Target, Protein yippee-like from Mesangiospermae: MAAELVGPRLYSCHNCRNHVALHDDIISKAFQGRNGRAFLFSHAMNVVVGPKEDRHLLTGLHTVADIYCSDCREVLGWKYERAFEASQKYKEGKFIFEKSKIAKENW

Starting nanobody, numbered sequentially along its chain: EVQLVESGGGLVQPGGSLTLSCAASGFSVSFYTMAWYRQAPGKKRELVAFIDNFGITNYMDSVKGRFTISRDNAKNSVYLQMNSLRAEDTAVYYCAAENSDGYDTSWGQGTLVTVSS

Predicted structure:
């Protein structure tokens, strides 16, 4: 029986289809951005991290940066650069992709 | 349309208990940091408690051990159980929802809690 090669379940940029994230890297789907539902990922690929900015959330001070598709520069979400409260440290170095900005790639 | 509607306020004696409810519509409470604030006459609005999208809670010092925030995703509601009430807890209580990017906060109209003999 011939082996069938199956690649990972990918998300692509909604605008240009550049591959930006893996389904298996989702940490949580329980986030909400300005443009709707958002997913927290442990890794991102083919993104550019923009300027850092500080935001004062109810859960404390965070430093964040927008992330852009490396090919088309569409804003796809944000990266948590730093979280100052201990309970929020799980976000550090992690990426939010807004659901409306990504699409499943053939799965 | 996003709406938050508080209920359960009223007059209660010192040492008594009340449960405040916040019913949400137009969005799911499970994706937000949900909070209770209060404002007494002549005072600034202050954060009482929050519950984040993972269920982690926090309380202002003066209410710790007396108040409990909780969330019921099936009813799309948030609650504040208030025990051992004191005169200083008298205020209008507001439910609020903060999205994950911190730019938008939605507010209810408030419910009055009066603690008096």
């Amino acid at each position: 029986m011939a082996a069938e090669l199956v690649g990972p379940r990918l998300y692509s940029c909604h605008n240009c289809r550049n591959h930006v994230a893996l389904h298996d890297d989702i940490i949580s789907k329980a986030f909400q951005g300005r443009n709707g539902r958002a997913f927290l990922f442990s890794h991102a690929m083919n993104v550019v991290v923009g300027p850092k900015e500080d935001r004062h959330l109810l859960t404390g001070l965070h430093t964040v940066a927008d992330i852009y598709c490396s090919d088309c520069r569409e804003v796809l979400g944000w990266k948590y650069e730093r979280a100052f409260e201990a309970s929020q440290k799980y976000k550090e170095g992690k990426f939010i992709f807004e659901k409306s900005k990504i699409a499943k790639e053939n799965w | 349309e996003v709406q938050l509607v508080e209920s359960g306020g009223g007059l209660v004696q010192p040492g008594g208990s009340l449960t405040l409810s916040c019913a949400a519509s137009g969005f799911s409470v499970s994706f937000y940091t949900m909070a209770w604030y209060r404002q007494a006459p002549g005072k600034k609005r202050e954060l009482v408690a929050f519950i984040d999208n993972f269920g982690i809670t926090n309380y202002m010092d003066s209410v710790k051990g007396r108040f409990t925030i909780s969330r019921d995703n099936a009813k799309n509601s948030v609650y504040l159980q208030m025990n051992s009430l004191r005169a200083e807890d008298t205020a209008v209580y507001y439910c609020a929802a903060e999205n994950s990017d911190g730019y938008d906060t939605s507010w209810g109209q408030g419910t009055l809690v009066t603690v008096s003999s």

All structures and effects on binding described here are computed predictions, not laboratory measurements.

## Design 1: F31L/F50L/F54Y

The F31L/F50L/F54Y variant is compared with the starting nanobody, and its predicted binding is far worse. Originally, binder Phe31 rests against target Ala30 and Arg37, Phe50 against target Leu58 and Thr59, and Phe54 against target Ser28, Phe31 and Tyr90. The variant cannot be placed reliably on the target. Disturbing these aromatic contacts together may be the cause, but no single mutation can be blamed. The start remains the running best.

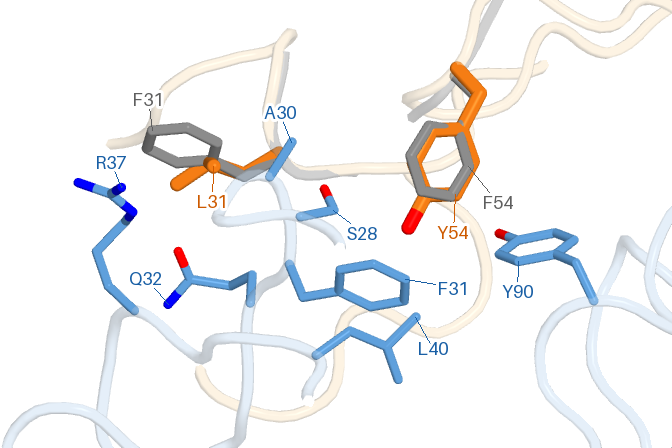
F54Y and F31L overlaid on the earlier pose near target Ala30, Phe31, Arg37 and Tyr90, with old side chains gray, new ones orange and target residues blue. Dashes in these pictures mark polar contacts in a single prediction; the text follows the consensus of the predictions, so the two can differ.

## Design 2: D52L

The binder bearing D52L is predicted to fall far short of the running best. Asp52, in CDR2, hydrogen-bonds to target Gln88. A leucine side chain cannot make that bond, and no dependable pose emerges, suggesting that this site needs a polar partner. Asp52 stays.

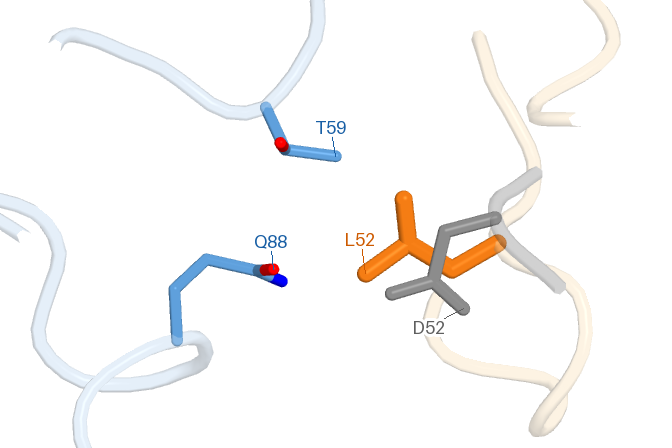
D52L overlaid on the earlier pose, beside target Thr59 and Gln88.

## Design 3: S30W/N99W/Y103Q

The S30W/N99W/Y103Q mutations severely compromise predicted affinity. Binder Ser30 and Asn99 only graze the target, whereas Tyr103 in CDR3 lies against target Arg34 and Arg55 and hydrogen-bonds to Glu53. The variant's placement is uncertain, so either the bulky tryptophans or the lost tyrosine ring could be responsible. None is kept.

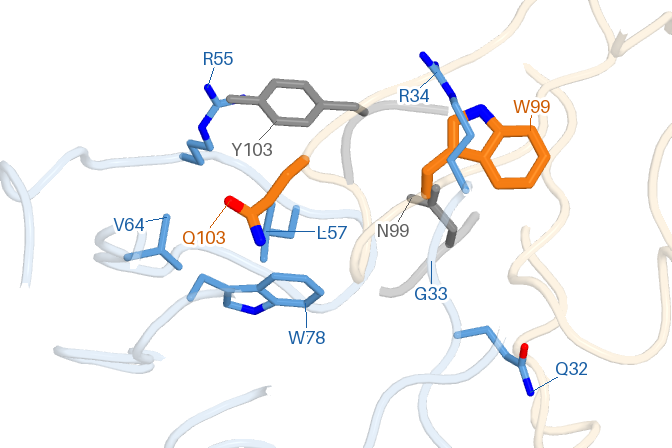
Y103Q and N99W near target Gln32, Arg34, Arg55 and Trp78.

## Design 4: G102N

The computed outcome of G102N is a large loss of binding. Gly102 in CDR3 merely brushes target Leu57, and the variant has no trustworthy pose, so contacts explain little. The loop may need glycine's small size or backbone freedom. Gly102 is retained.

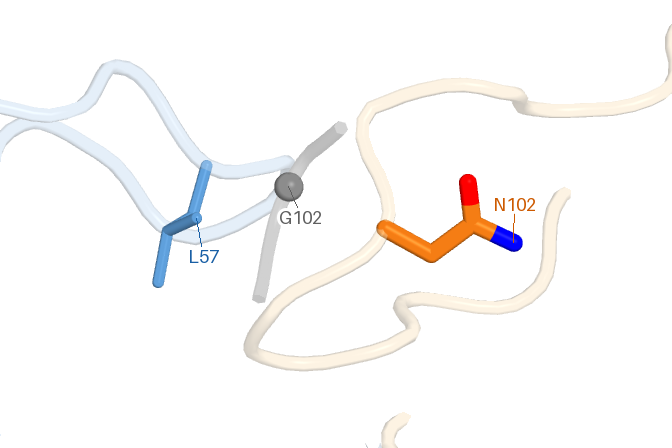
G102N beside target Leu57.

## Design 5: F54V

Set against the running best, the F54V variant is predicted to bind better. Phe54 in CDR2 touches target Ser28, Phe31 and Tyr90, while valine touches only Tyr90. The reduced contact does not itself explain the gain, though a compact hydrophobic group may fit more easily beside the target's rings. F54V is carried forward.

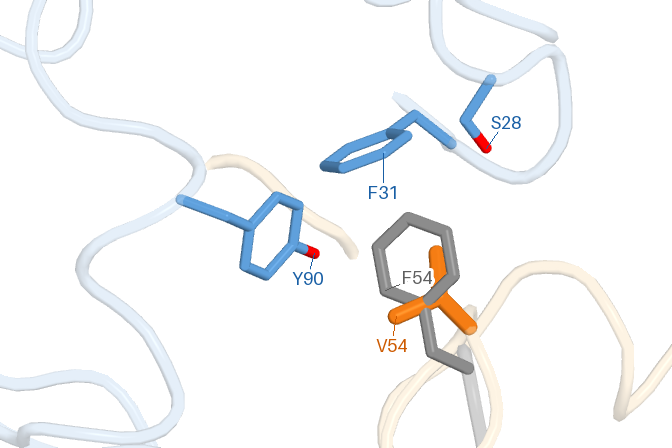
F54V with target Ser28, Phe31 and Tyr90.

## Design 6: A35M/D101L

The binder bearing A35M/D101L greatly underperforms the running best in the prediction. Binder Ala35 scarcely reaches target Leu58. Asp101 in CDR3 forms a salt bridge with target Arg34, hydrogen-bonds to Arg34 and Arg55, and leans on Trp78. Leucine gives up the charge and methionine adds bulk, but without a reliable pose their effects cannot be traced. Both are dropped.

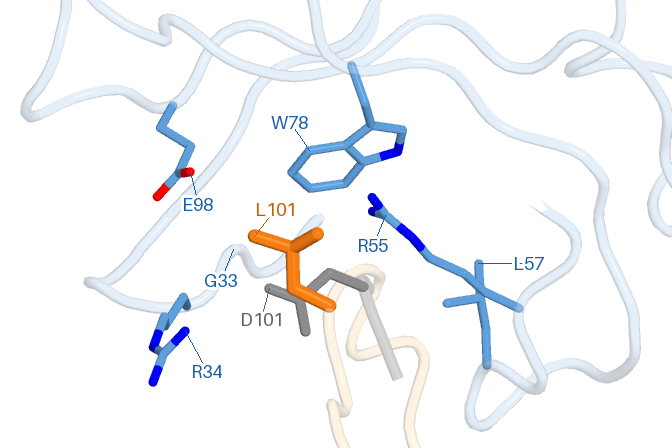
D101L among target Arg34, Arg55, Leu57 and Trp78.

## Design 7: Y103F

The Y103F mutation leaves predicted affinity about the same. Removing the hydroxyl from binder Tyr103 costs its hydrogen bonds to target Glu53 and Arg55, but the ring still lies against Arg34 and Arg55. The aromatic face, a good partner for arginine, seems to matter more than the hydroxyl. The running best keeps tyrosine.

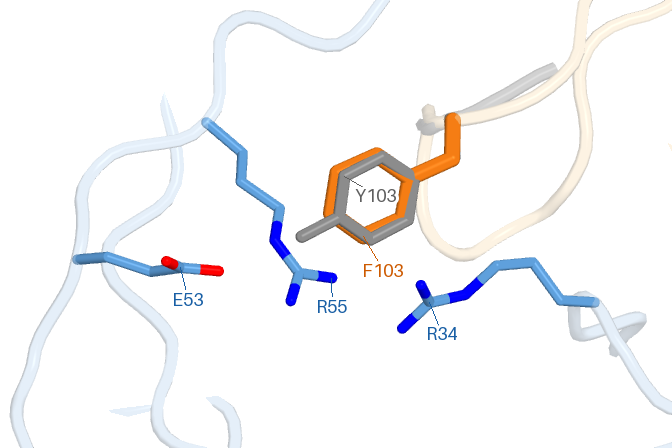
Y103F with target Arg34, Glu53 and Arg55.

## Design 8: D101P

The outcome of D101P is a predicted gain in binding. Proline keeps the contact with target Trp78 but loses aspartate's salt bridge and hydrogen bonds. Its CDR3 neighbours adjust: Asp104 now pairs with target Arg34, Tyr103 gains a backbone hydrogen bond to that arginine, and Thr105 reaches target Leu58. Binder Asn99 and Ser100 lose some contact with target Phe31 and Gln32. Proline may hold the loop in a shape that suits the surface better overall. D101P joins the running best.

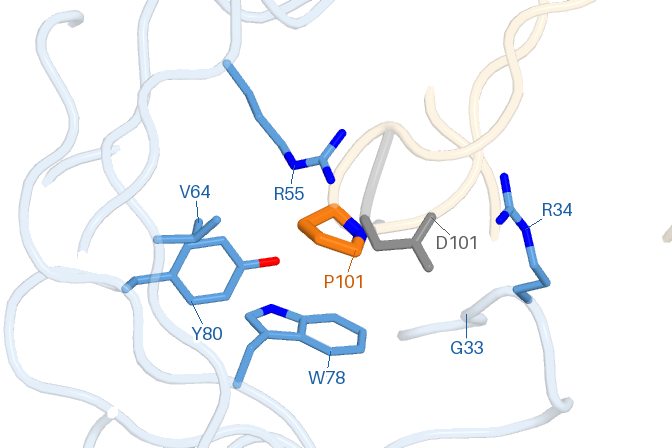
D101P near target Gly33, Arg34, Arg55 and Trp78.

## Design 9: F31L/Y32A/F50P

The F31L/Y32A/F50P variant is weighed against the running best, and its modelled binding is far worse. It removes the binder rings that cover target Ala30, Gln32, Arg37 and Thr59, and no clear binding position results. Proline may also distort the strand at binder position 50, although the individual effects are unresolved. The set is discarded.

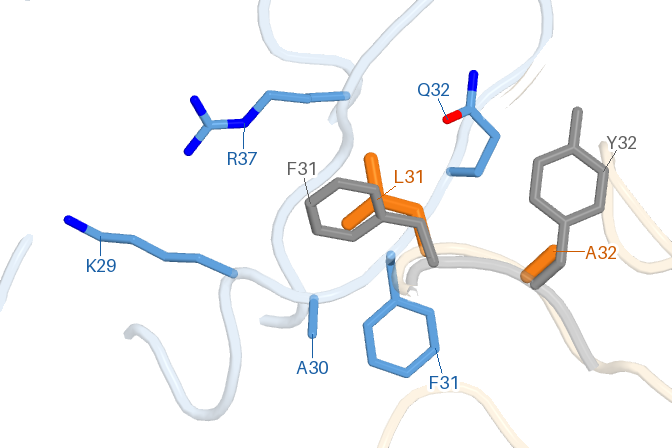
F31L and Y32A near target Ala30, Gln32 and Arg37.

## Design 10: Y32H/N53P/S100A

The binder bearing Y32H/N53P/S100A is predicted to perform like the running best. Binder His32 still meets target Gln32, and Pro53 stays against target Ala30 and Phe31 without asparagine's hydrogen bond. Ala100 trades serine's contacts with target Gln32 and Trp78 for Arg34. Binder Asp52 gains a hydrogen bond to target Tyr90, while Asp104 loses its salt bridge. Gains and losses may cancel, and the running best is unchanged.

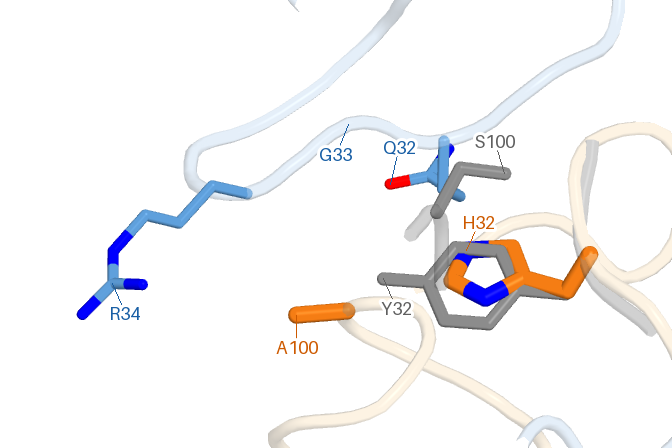
S100A and Y32H near target Gln32, Gly33 and Arg34, with the old binder overlaid on the new pose.

## Design 11: N53P/I56V

The N53P/I56V mutations boost predicted affinity. In CDR2, Pro53 again gives up the hydrogen bond to the target Ala30 backbone while resting on Ala30 and Phe31. Val56 keeps target Ser87 but releases Tyr90, which now hydrogen-bonds to binder Asp52. Binder Phe31 gains a backbone-to-backbone bond with target Gln32, and Phe50 reaches target Gln88. A stiffer, trimmer loop may seat better. Both mutations are carried forward, with neither separately credited.

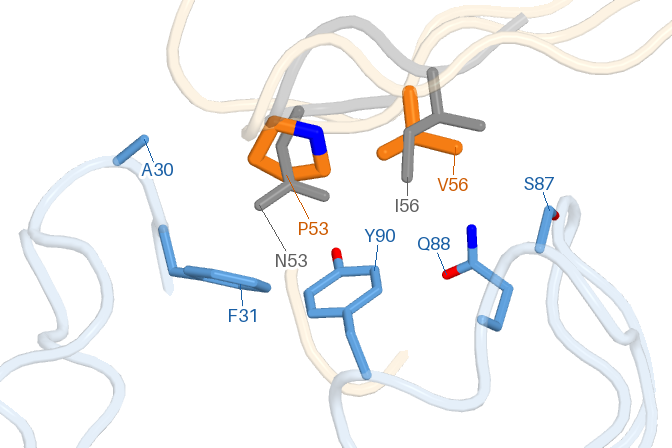
N53P and I56V with target Ala30, Phe31, Ser87 and Tyr90.

## Design 12: S30R/Y32H/G55D

The modelled outcome of S30R/Y32H/G55D is a gain in binding. Local contacts do not explain it: binder Arg30 only skims target Ala30, as serine did, His32 keeps tyrosine's contact with target Gln32, and position 55 still has no consistent partner. Elsewhere, binder Ser100 shifts its hydrogen bonding from target Gln32 to the Arg34 backbone, and binder Glu98 leaves target Leu57. The benefit may be indirect. All three enter the running best.

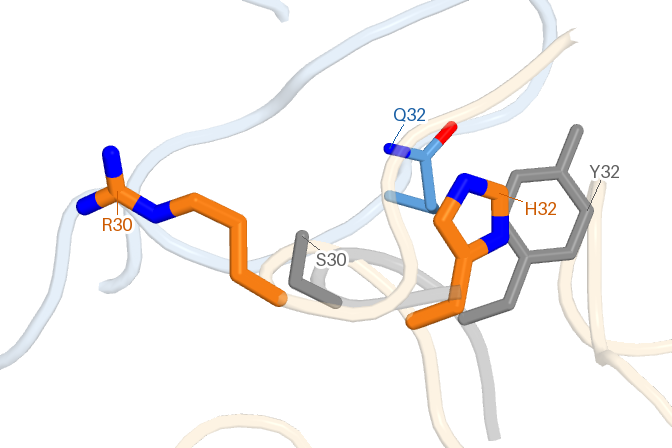
Y32H and S30R with target Gln32.

## Design 13: F31N/A96K

Compared with the running best, the F31N/A96K variant is expected to bind far worse. Asparagine removes the CDR1 ring lying against target Ala30 and Arg37. Lysine puts a long, charged side chain where binder Ala96 just reaches hydrophobic target Leu58. Either could hurt, and the pose is too uncertain to decide. Neither is adopted.

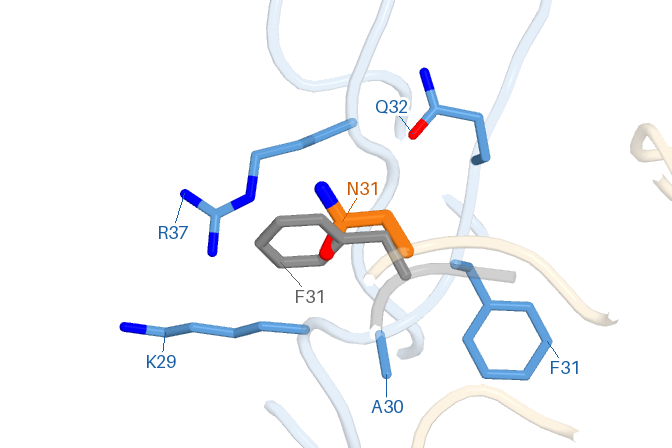
F31N near target Ala30, Gln32 and Arg37.

## Design 14: P101L

The binder bearing P101L trails far behind the running best in predicted binding. Binder Pro101 nestles against target Gln32, Gly33, Leu57 and Trp78, whereas leucine touches Val64 and Trp78. Some contacts appear elsewhere, but hydrogen bonds from binder Phe31 to target Gln32 and from Ser100 to target Arg34 disappear. Leucine also featured in Design 6, so loop shape probably matters more here than hydrophobicity. Proline stays.

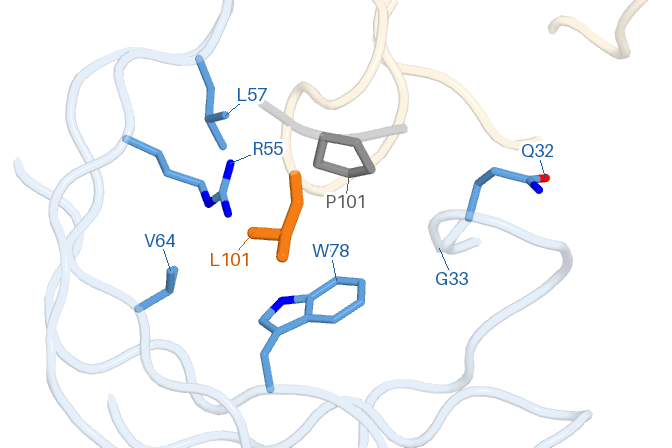
P101L among target Gln32, Gly33, Leu57, Val64 and Trp78.

## Design 15: R30N/T33N/N58D

The R30N/T33N/N58D mutations compromise predicted affinity. Binder position 30 remains peripheral, and Asn33 touches target Leu58 and Thr59 as threonine did. Binder position 58, previously in faint contact, now hydrogen-bonds to target Ser87 but brings a negative charge close to Glu85. Repulsion is a plausible cause, though it is not tested alone. The running best stands.

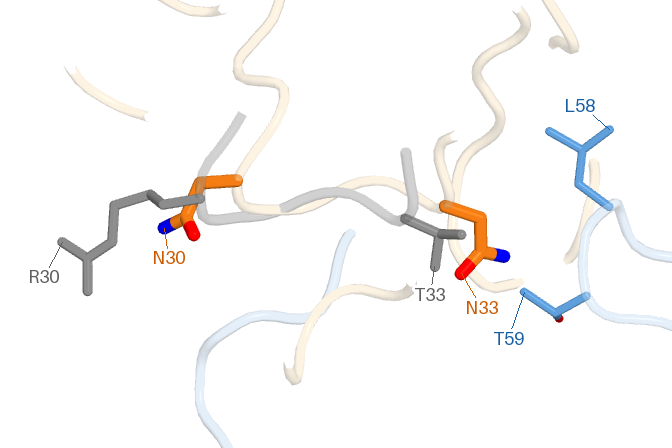
T33N and R30N, with target Leu58 and Thr59.

## Design 16: N99Y

The predicted outcome of N99Y is a loss of binding. Asn99 in CDR3 lightly touches target Gln32 and Gly33, and tyrosine only grazes Gln32. Binder Ser100 loses its packing against target Arg34, while Asn58 gains a hydrogen bond to target Glu85. These small shifts offer no clear explanation. Asn99 is kept.

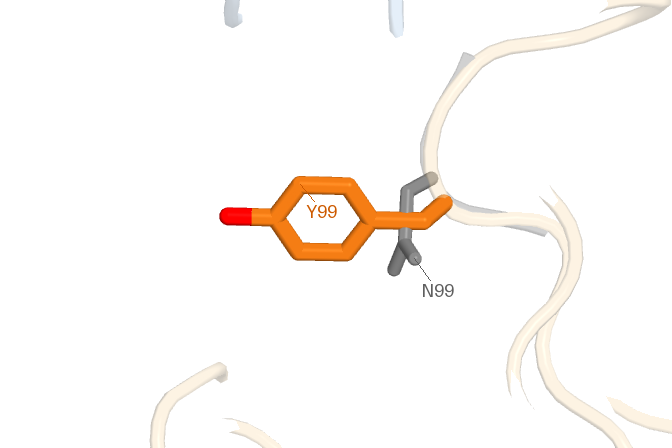
N99Y, with no target residue near enough to be drawn.

## What the predictions favor

The overall best is Design 12, which carries S30R/Y32H/N53P/F54V/G55D/I56V/D101P. It is predicted to bind far better than the start, with a confidently modelled interface.

Final sequence: EVQLVESGGGLVQPGGSLTLSCAASGFSVRFHTMAWYRQAPGKKRELVAFIDPVDVTNYMDSVKGRFTISRDNAKNSVYLQMNSLRAEDTAVYYCAAENSPGYDTSWGQGTLVTVSS

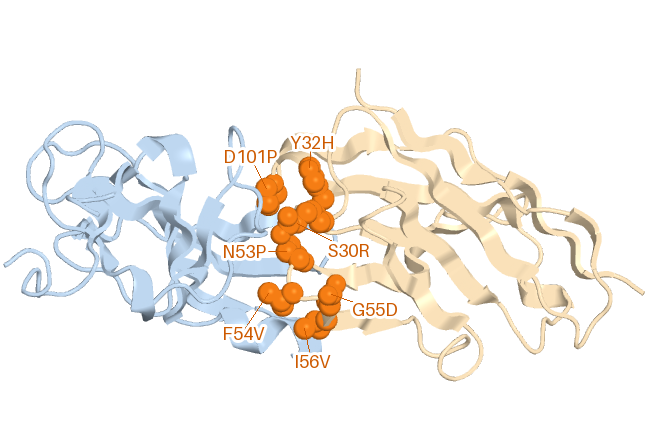
The whole final complex, with the target pale blue, the binder pale orange and side chains that differ from the start as orange spheres.

In CDR2, the predictions favor compact hydrophobic residues, Pro53, Val54 and Val56, against target Ala30, Phe31, Ser87 and Tyr90, with polar Asp52 hydrogen-bonding to target Gln88 and Tyr90. In CDR3, they favor Pro101 against target Trp78, glycine at 102, and an aromatic ring at 103 against target Arg34 and Arg55. Binder Thr33, Tyr37, Glu98 and Thr105 surround target Leu58. The rings of binder Phe31, on target Ala30 and Arg37, and Phe50, on target Thr59 and Gln88, look worth keeping, though they are only changed alongside other residues.

The predictions argue against leucine at binder positions 52 and 101 and a bulky aromatic at 99. More tentatively, they disfavor a negative charge beside target Glu85 or a lysine beside target Leu58. This target appears to reward well-shaped loops and snug side chains more than added bulk.